Biochemist: The target is a sigma-70-like protein from Lentzea, possibly just one domain of it. Its sequence is: MSSSTLPGSWPLVVLTDEQHEVLRLRVVHGLSAEQAALVLGSTPAEVRLVQHQALEALRAVITGSWPLPP

The binder is a nanobody, and it starts as: EVQLVESGGGVVQPGGSLRLSCAASGFTFNIEIMYWYRQAAGIERELIASITASGTITYVDSVKGRFTISRDNSENTMYLQMNSLRAEDTGLYYCAAITLSTSTPVALVYWGQGTLVTVSS

Backbone model:
Amino acid sequence: MSSSTLPGSWPLVVLTDEQHEVLRLRVVHGLSAEQAALVLGSTPAEVRLVQHQALEALRAVITGSWPLPP
Amino acid sequence: EVQLVESGGGVVQPGGSLRLSCAASGFTFNIEIMYWYRQAAGIERELIASITASGTITYVDSVKGRFTISRDNSENTMYLQMNSLRAEDTGLYYCAAITLSTSTPVALVYWGQGTLVTVSS
């Protein structure tokens, strides 16, 4: 398990390609779950599940990175 | 340089209100998700609210109906309106922000320095 991060970025969260793309479509571009599902070739239910998993992964890392190292 | 700066903390009586701000500066890319956390003495930090760039909002149960998160995407500023404050709301309030890399499946996390909220009679 690697705990090191690159200089100038803290902390990094590594997402699966699917998680990253779902966040990009849903969060960055504001697409509905239905629209994102069409882009991904998936279902709205799966899009919502993957989004939830990605957001939980981000939350867990944010919680674990607190407080920032001095 | 990338910074998140909280402001608006202070001393208030129970039942009072405060409005916190988290101003983001130095970002050359979109901030996708912003969070408010708080930490009271002797307690682990607690996520209290989140808001995405597309407007999706979450709250923890302890603040629902009393706190309102909002964000001004054009100013990269997030706000937390805190009403009906209680002694248990006392603590340091921190904002956090997430950006997504466009080229790799990674997210970057940024933290503010915190602003103190004290609710006491």
């Amino acid at each position: 398990m690697s705990s090191s991060t690159l200089p100038g970025s803290w902390p990094l969260v590594v997402l699966t390609d699917e998680q990253h793309e779902v966040l990009r479509l849903r969060v960055v571009h504001g697409l509905s779950a239905e629209q994102a599902a069409l882009v991904l070739g998936s279902t709205p239910a799966e899009v919502r599940l993957v989004q939830h998993q990605a957001l939980e992964a981000l939350r867990a890392v944010i919680t674990g990175s607190w407080p920032l190292p001095p | 340089e990338v910074q998140l700066v909280e402001s608006g903390g202070g001393v208030v009586q129970p039942g009072g209100s405060l409005r916190l701000s988290c101003a983001a500066s130095g970002f050359t890319f979109n901030i996708e998700i912003m969070y408010w956390y708080r930490q009271a003495a002797g307690i682990e930090r607690e996520l209290i609210a989140s808001i995405t760039a597309s407007g999706t909002i979450t709250y923890v149960d302890s603040v629902k109906g009393r706190f309102t998160i909002s964000r001004d995407n054009s100013e990269n500023t997030m706000y937390l309106q805190m009403n009906s404050l209680r002694a248990e709301d006392t603590g340091l309030y921190y904002c956090a922000a997430i950006t997504l890399s466009t080229s790799t499946p990674v997210a970057l996390v940024y933290w503010g320095q915190g602003t103190l909220v004290t609710v006491s009679s």

Where is the site?

Structural biologist: It spans a target strand from Leu12 to Val14, helical stretches from Asp17 to Val28 and from Gln51 to Ser65, and neighboring loop residues such as Trp10, Pro11 and Trp66. The structures and outcomes here are all computed rather than measured, so read every effect on binding as a prediction. The starting nanobody has no reliable placement on the target.

Biochemist: What does P105Y do in the binder's CDR3?

Structural biologist: It is predicted to be harmful. Tyrosine adds bulk and removes proline's restraint on the backbone, which may matter for loop shape. Neither version is placed with confidence, though, so contacts cannot explain the result. Pro105 stays.

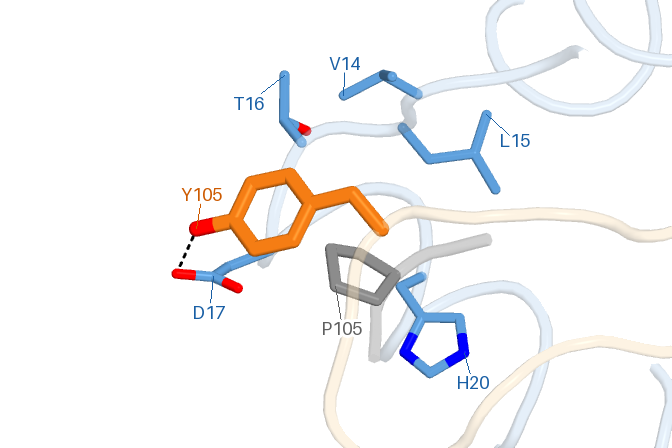
P105Y is shown near target Val14, Leu15, Thr16, Asp17 and His20, with the old side chain gray, the new one orange and target residues blue. The close-ups each come from a single predicted structure, whose polar contacts are dashed; some don't hold up in repeat predictions, and the text doesn't count them.

Biochemist: And I33A, in CDR1?

Structural biologist: That candidate comes out behind in the prediction. Alanine removes most of a branched hydrophobic side chain, but with both placements uncertain, I cannot name a lost contact. Ile33 is retained.

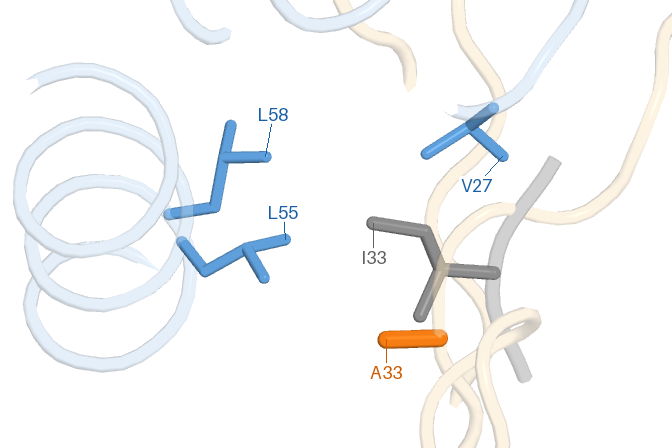
I33A is shown with target Val27, Leu55 and Leu58.

Biochemist: How about V106I, in CDR3?

Structural biologist: It is predicted to be harmless, with no real gain. Isoleucine keeps valine's branching and adds one carbon, and the binding arrangement remains unresolved. The starting design is still the current lead.

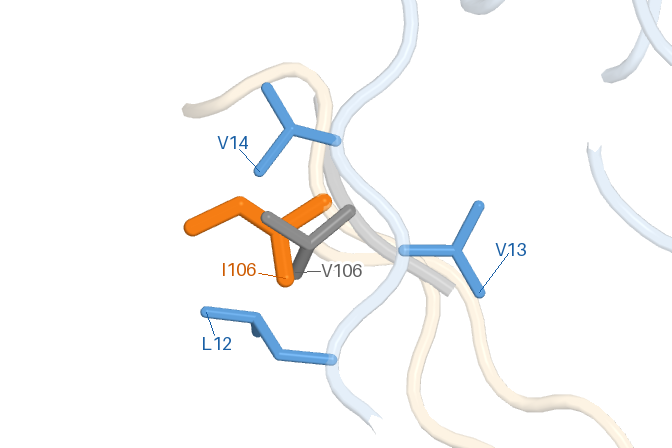
V106I appears beside target Leu12, Val13 and Val14.

Biochemist: What happens with L100T in the same loop?

Structural biologist: It is predicted to diminish binding. Threonine is shorter and more polar than leucine, so lost hydrophobic surface is a possible cause, although neither model is dependable enough to show it. Leu100 stays.

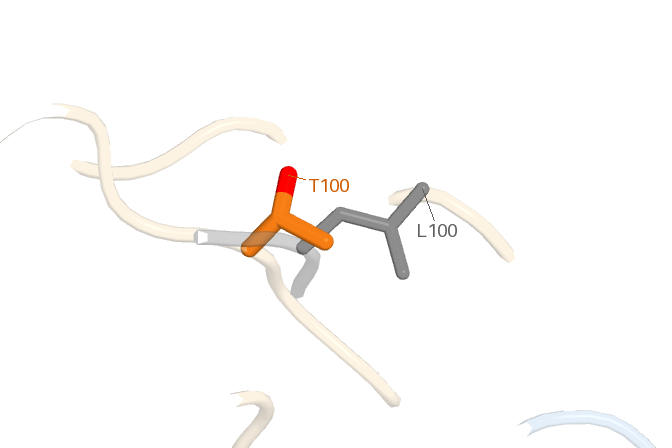
L100T is shown with the old binder laid onto the new pose and no target residue close enough to draw.

Biochemist: What about S54E, in CDR2?

Structural biologist: This one comes out behind in the prediction. A small hydroxyl side chain becomes a longer, negatively charged one. Without a settled complex, I cannot separate size from charge. The binder keeps Ser54.

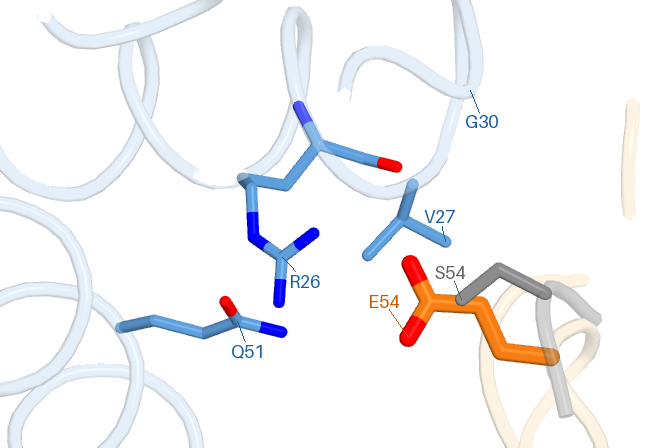
S54E is shown with target Arg26, Val27, Gly30 and Gln51.

Biochemist: Back in CDR3, how does L100K fare?

Structural biologist: It is predicted to be harmful and is dropped. The placement is again uncertain. Since both threonine and charged lysine do worse than leucine, I infer that this position prefers a hydrophobic side chain.

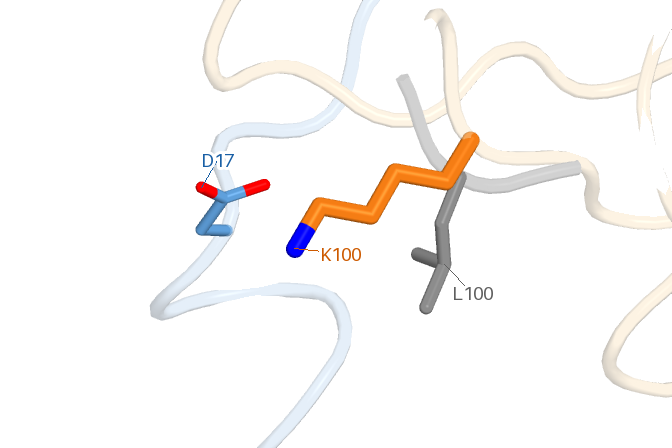
L100K is shown near target Asp17, with the old binder laid onto the new pose.

Biochemist: And V109I, further along CDR3?

Structural biologist: That change is predicted to boost binding, and the candidate becomes the current lead. The nanobody now has a well-defined position. Its Ile109 forms a backbone-to-backbone hydrogen bond with target Pro11 and rests against Val13, Leu58, Val61 and Ile62. In this setting, the extra carbon may help fill the hydrophobic space between the target's strand and helix.

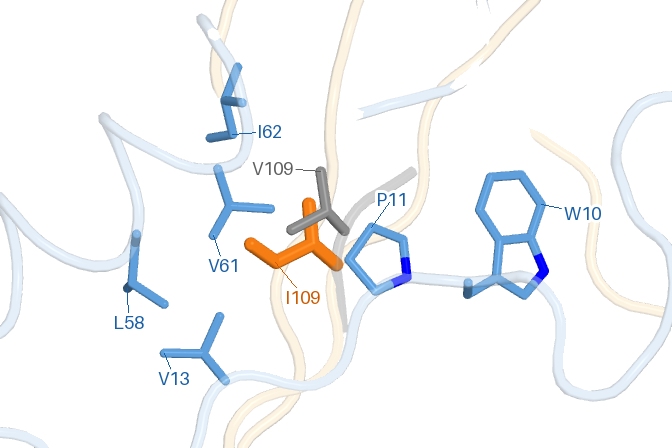
V109I appears among target Trp10, Pro11, Val13, Leu58, Val61 and Ile62.

Biochemist: What does E32D do in CDR1?

Structural biologist: It is predicted to be helpful, so it joins Ile109 in the current lead. Both acidic residues lie against target Val28, but aspartate is one carbon shorter. Elsewhere, binder Ile98 gains contact with target Ile62, and binder Leu100 with target Arg24. The shorter side chain may let CDR3 settle closer.

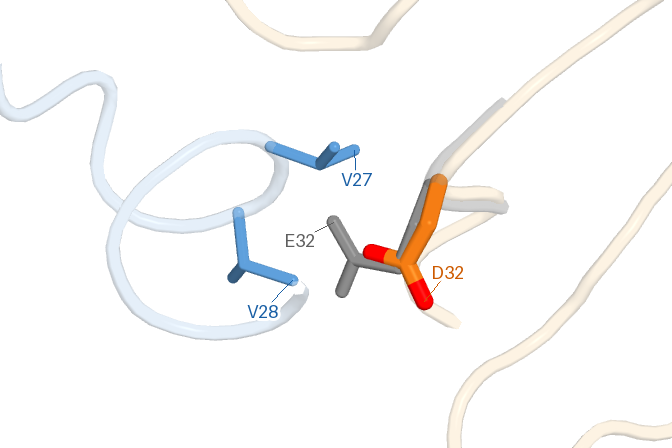
E32D is shown beside target Val27 and Val28.

Biochemist: How does T102S, in CDR3, compare?

Structural biologist: It comes out about level in the prediction. Threonine and serine each only graze target Arg24, which suggests that threonine's methyl group contributes little. Thr102 stays.

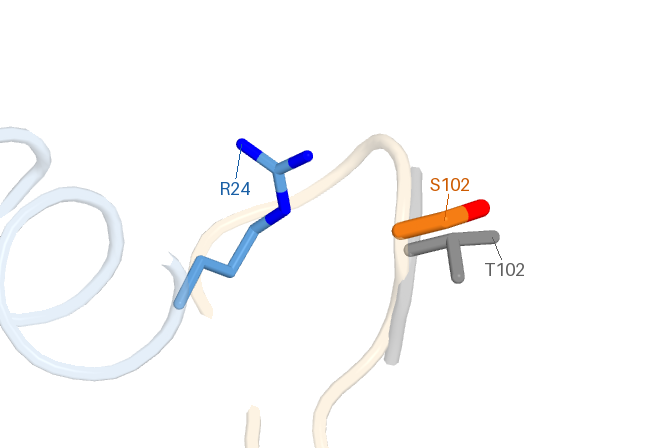
T102S is shown next to target Arg24.

Biochemist: What if I33A is made in the current lead?

Structural biologist: It is predicted to diminish binding sharply. Binder Ile33 sits against target Val27, and with alanine the nanobody no longer has a dependable placement. That hydrophobic contact probably helps seat CDR1, and a lone methyl may be too short to supply it. Ile33 is kept.

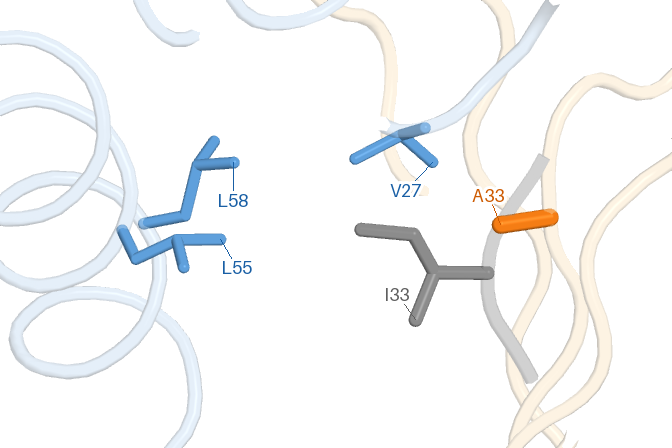
I33A appears with target Val27, Leu55 and Leu58.

Biochemist: And Y110G, at the end of CDR3?

Structural biologist: It is predicted to be harmless, but no improvement. Binder Tyr110 leans on target Trp10, whereas glycine has no consistent partner, and the nanobody shifts. Binder Ile33 loses its packing with target Val27, and binder Ser54 its hydrogen bond to that residue's backbone. Meanwhile, binder Leu100 trades target Arg24 for Val27 and Val28, and binder Leu108 reaches target Ile62. These gains and losses may cancel. Tyr110 stays.

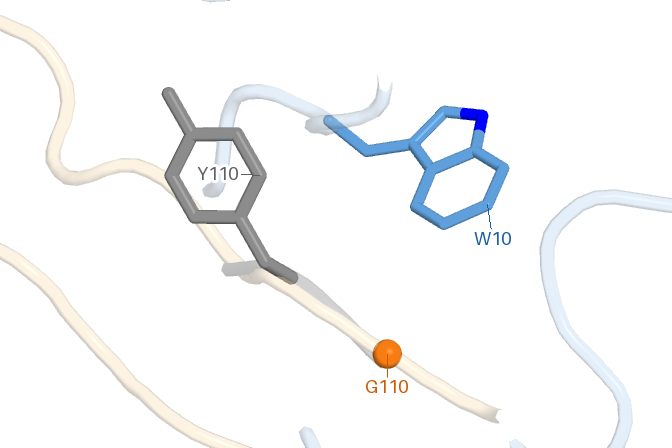
Y110G is shown beside target Trp10.

Biochemist: What is the outcome for V106Y?

Structural biologist: The candidate comes out behind in the prediction. Binder Val106 only brushes target Leu12, Val13 and His20, yet with tyrosine the whole placement becomes uncertain. A large ring may not fit beside the target strand, so valine remains.

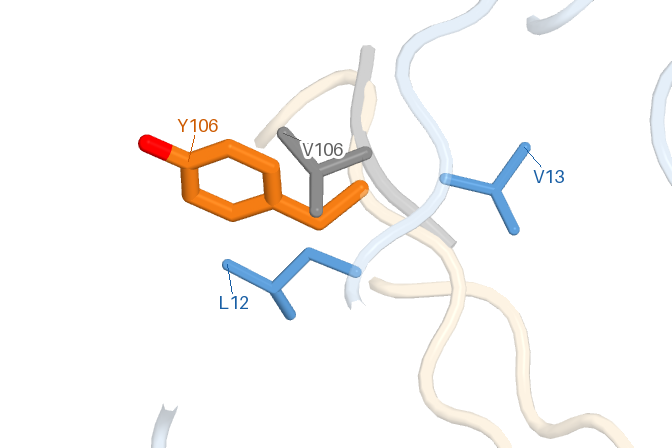
V106Y is shown with target Leu12 and Val13.

Biochemist: How about T52W, in CDR2?

Structural biologist: It is predicted to boost binding greatly, and Trp52 enters the current lead. Threonine contacts target Val27, while tryptophan covers both Val27 and Arg26. Its broad ring plausibly suits the valine's methyl groups and the arginine's long side chain. Binder Ser54 also gains a backbone-to-backbone hydrogen bond with target Val27, and framework Arg45 and Leu47 meet target Thr63. Together these apparently outweigh the contacts that binder Ile98 and Trp111 lose with target Ile62.

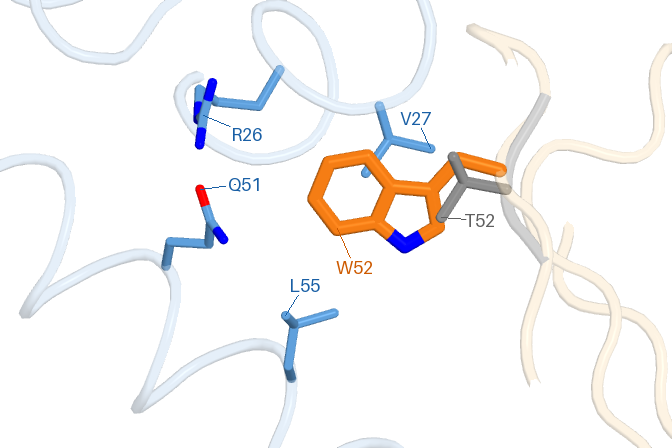
T52W appears with target Arg26, Val27, Gln51 and Leu55.

Biochemist: What does V106G do?

Structural biologist: It is predicted to be harmful. Binder Val106 now nestles against target Leu12, and glycine replaces that contact with a backbone hydrogen bond to target His20. Nearby, backbone hydrogen bonds disappear between binder Thr104 and target His20, and between binder Pro105 and target Leu15. Binder Leu47 also leaves target Thr63, although binder Thr102 and Trp111 pick up target Arg24 and Gly8, respectively. Glycine's flexibility may loosen the loop's pairing with the target strand. Val106 stays.

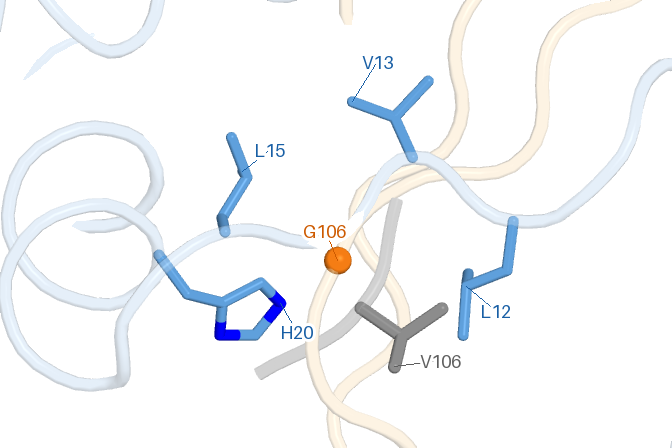
V106G is shown with target Leu12, Val13, Leu15 and His20.

Biochemist: And D32L, in CDR1?

Structural biologist: That candidate comes out far behind in the prediction. Leucine touches target Val27 instead of Val28, and the nanobody moves. Binder Ile33 loses target Val27, binder Arg45 loses target Thr63, and binder Trp52 swaps target Arg26 for Leu55. New contacts from binder Ile98 to target Ile62 and binder Leu100 to target His20 do not appear to compensate. Leucine may compete with its neighbor for the same hydrophobic spot. Asp32 is retained.

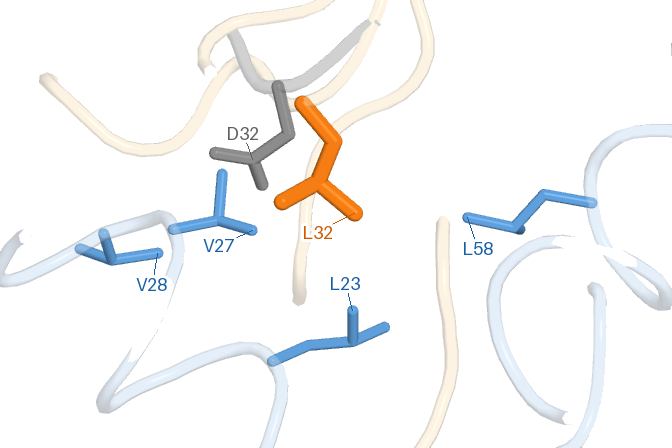
D32L is shown with target Leu23, Val27, Val28 and Leu58, with the old binder laid onto the new pose.

Biochemist: What about L108I and I109V together, in CDR3?

Structural biologist: The pair is predicted to be helpful, and both changes carry forward. Binder Ile108 contacts target Leu12, as leucine does. Binder Val109 keeps the backbone hydrogen bond with target Pro11 and the packing against Val61 and Ile62, but lacks isoleucine's contacts with Val13 and Trp66. Binder Leu47 also loses target Thr63. These contacts do not explain the gain, and neither change can take the credit alone. Isoleucine's earlier advantage at 109 may depend on the surrounding sequence.

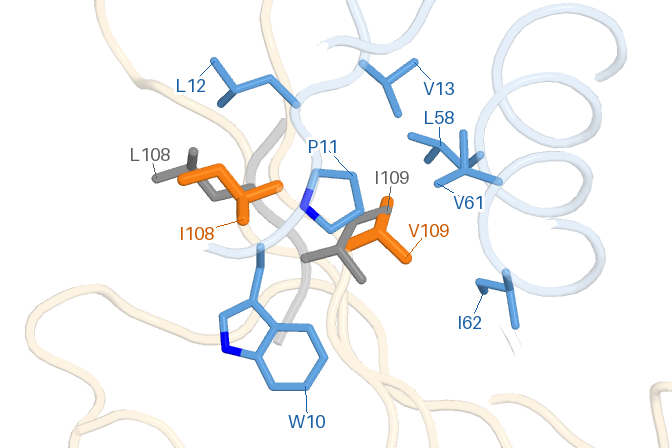
L108I and I109V appear with target Trp10, Pro11, Leu12, Val13, Leu58, Val61 and Ile62.

Biochemist: How does Y110L fare?

Structural biologist: It comes out roughly even in the prediction. Leucine lies against target Trp10 as tyrosine does, and binder Ile98 gains contact with target Ile62. Taken with the glycine result, this suggests that an aromatic ring is dispensable here. The current lead keeps Tyr110.

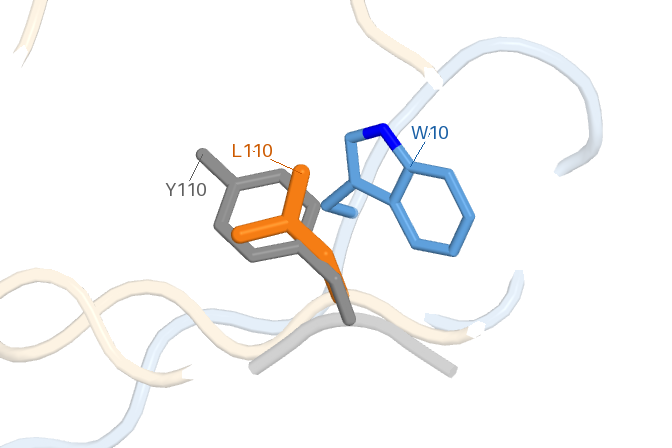
Y110L is shown next to target Trp10.

Biochemist: Which candidate is best overall?

Structural biologist: The one carrying E32D, T52W and L108I, with position 109 back at valine. It comes out far ahead of the start in the prediction, with a confidently modeled interface. Its sequence is: EVQLVESGGGVVQPGGSLRLSCAASGFTFNIDIMYWYRQAAGIERELIASIWASGTITYVDSVKGRFTISRDNSENTMYLQMNSLRAEDTGLYYCAAITLSTSTPVAIVYWGQGTLVTVSS

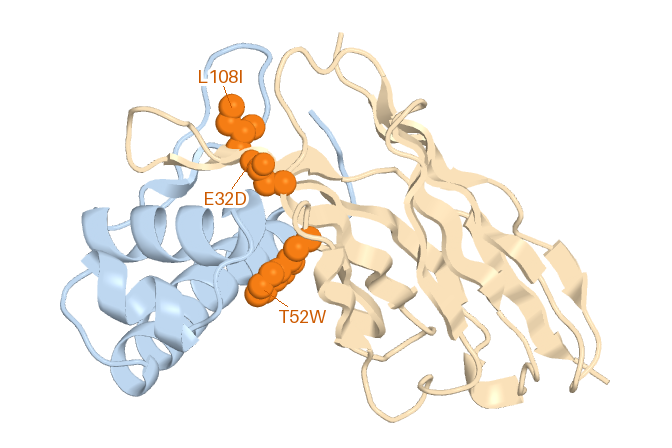
The whole final complex is shown with the target pale blue, the binder pale orange and the side chains that differ from the start as orange spheres.

Biochemist: So what does this target want from a binder?

Structural biologist: The predictions favor a CDR3 that runs along the target strand, with binder Pro105, Ala107 and Val109 making backbone hydrogen bonds to target Leu15, Val13 and Pro11, respectively. Medium-sized aliphatic side chains suit binder positions 106, 108 and 109, and leucine suits 100, against target Leu23 and Arg24.

Around target Arg26 to Val28, they favor a broad aromatic at binder position 52, a branched hydrophobic residue at 33, a short acidic one at 32 and a small serine at 54. Binder Tyr35, Tyr37, Arg45, Tyr94 and Trp111 meet the target between Ile62 and Pro69, though no change tests their importance.

Binder positions 102 and 110 appear tolerant. The changes to avoid, as modeled, are trimming Ile33, putting leucine at 32 or glutamate at 54, making 100 polar or charged, exchanging Pro105 for tyrosine, and giving 106 either a bulky ring or no side chain at all.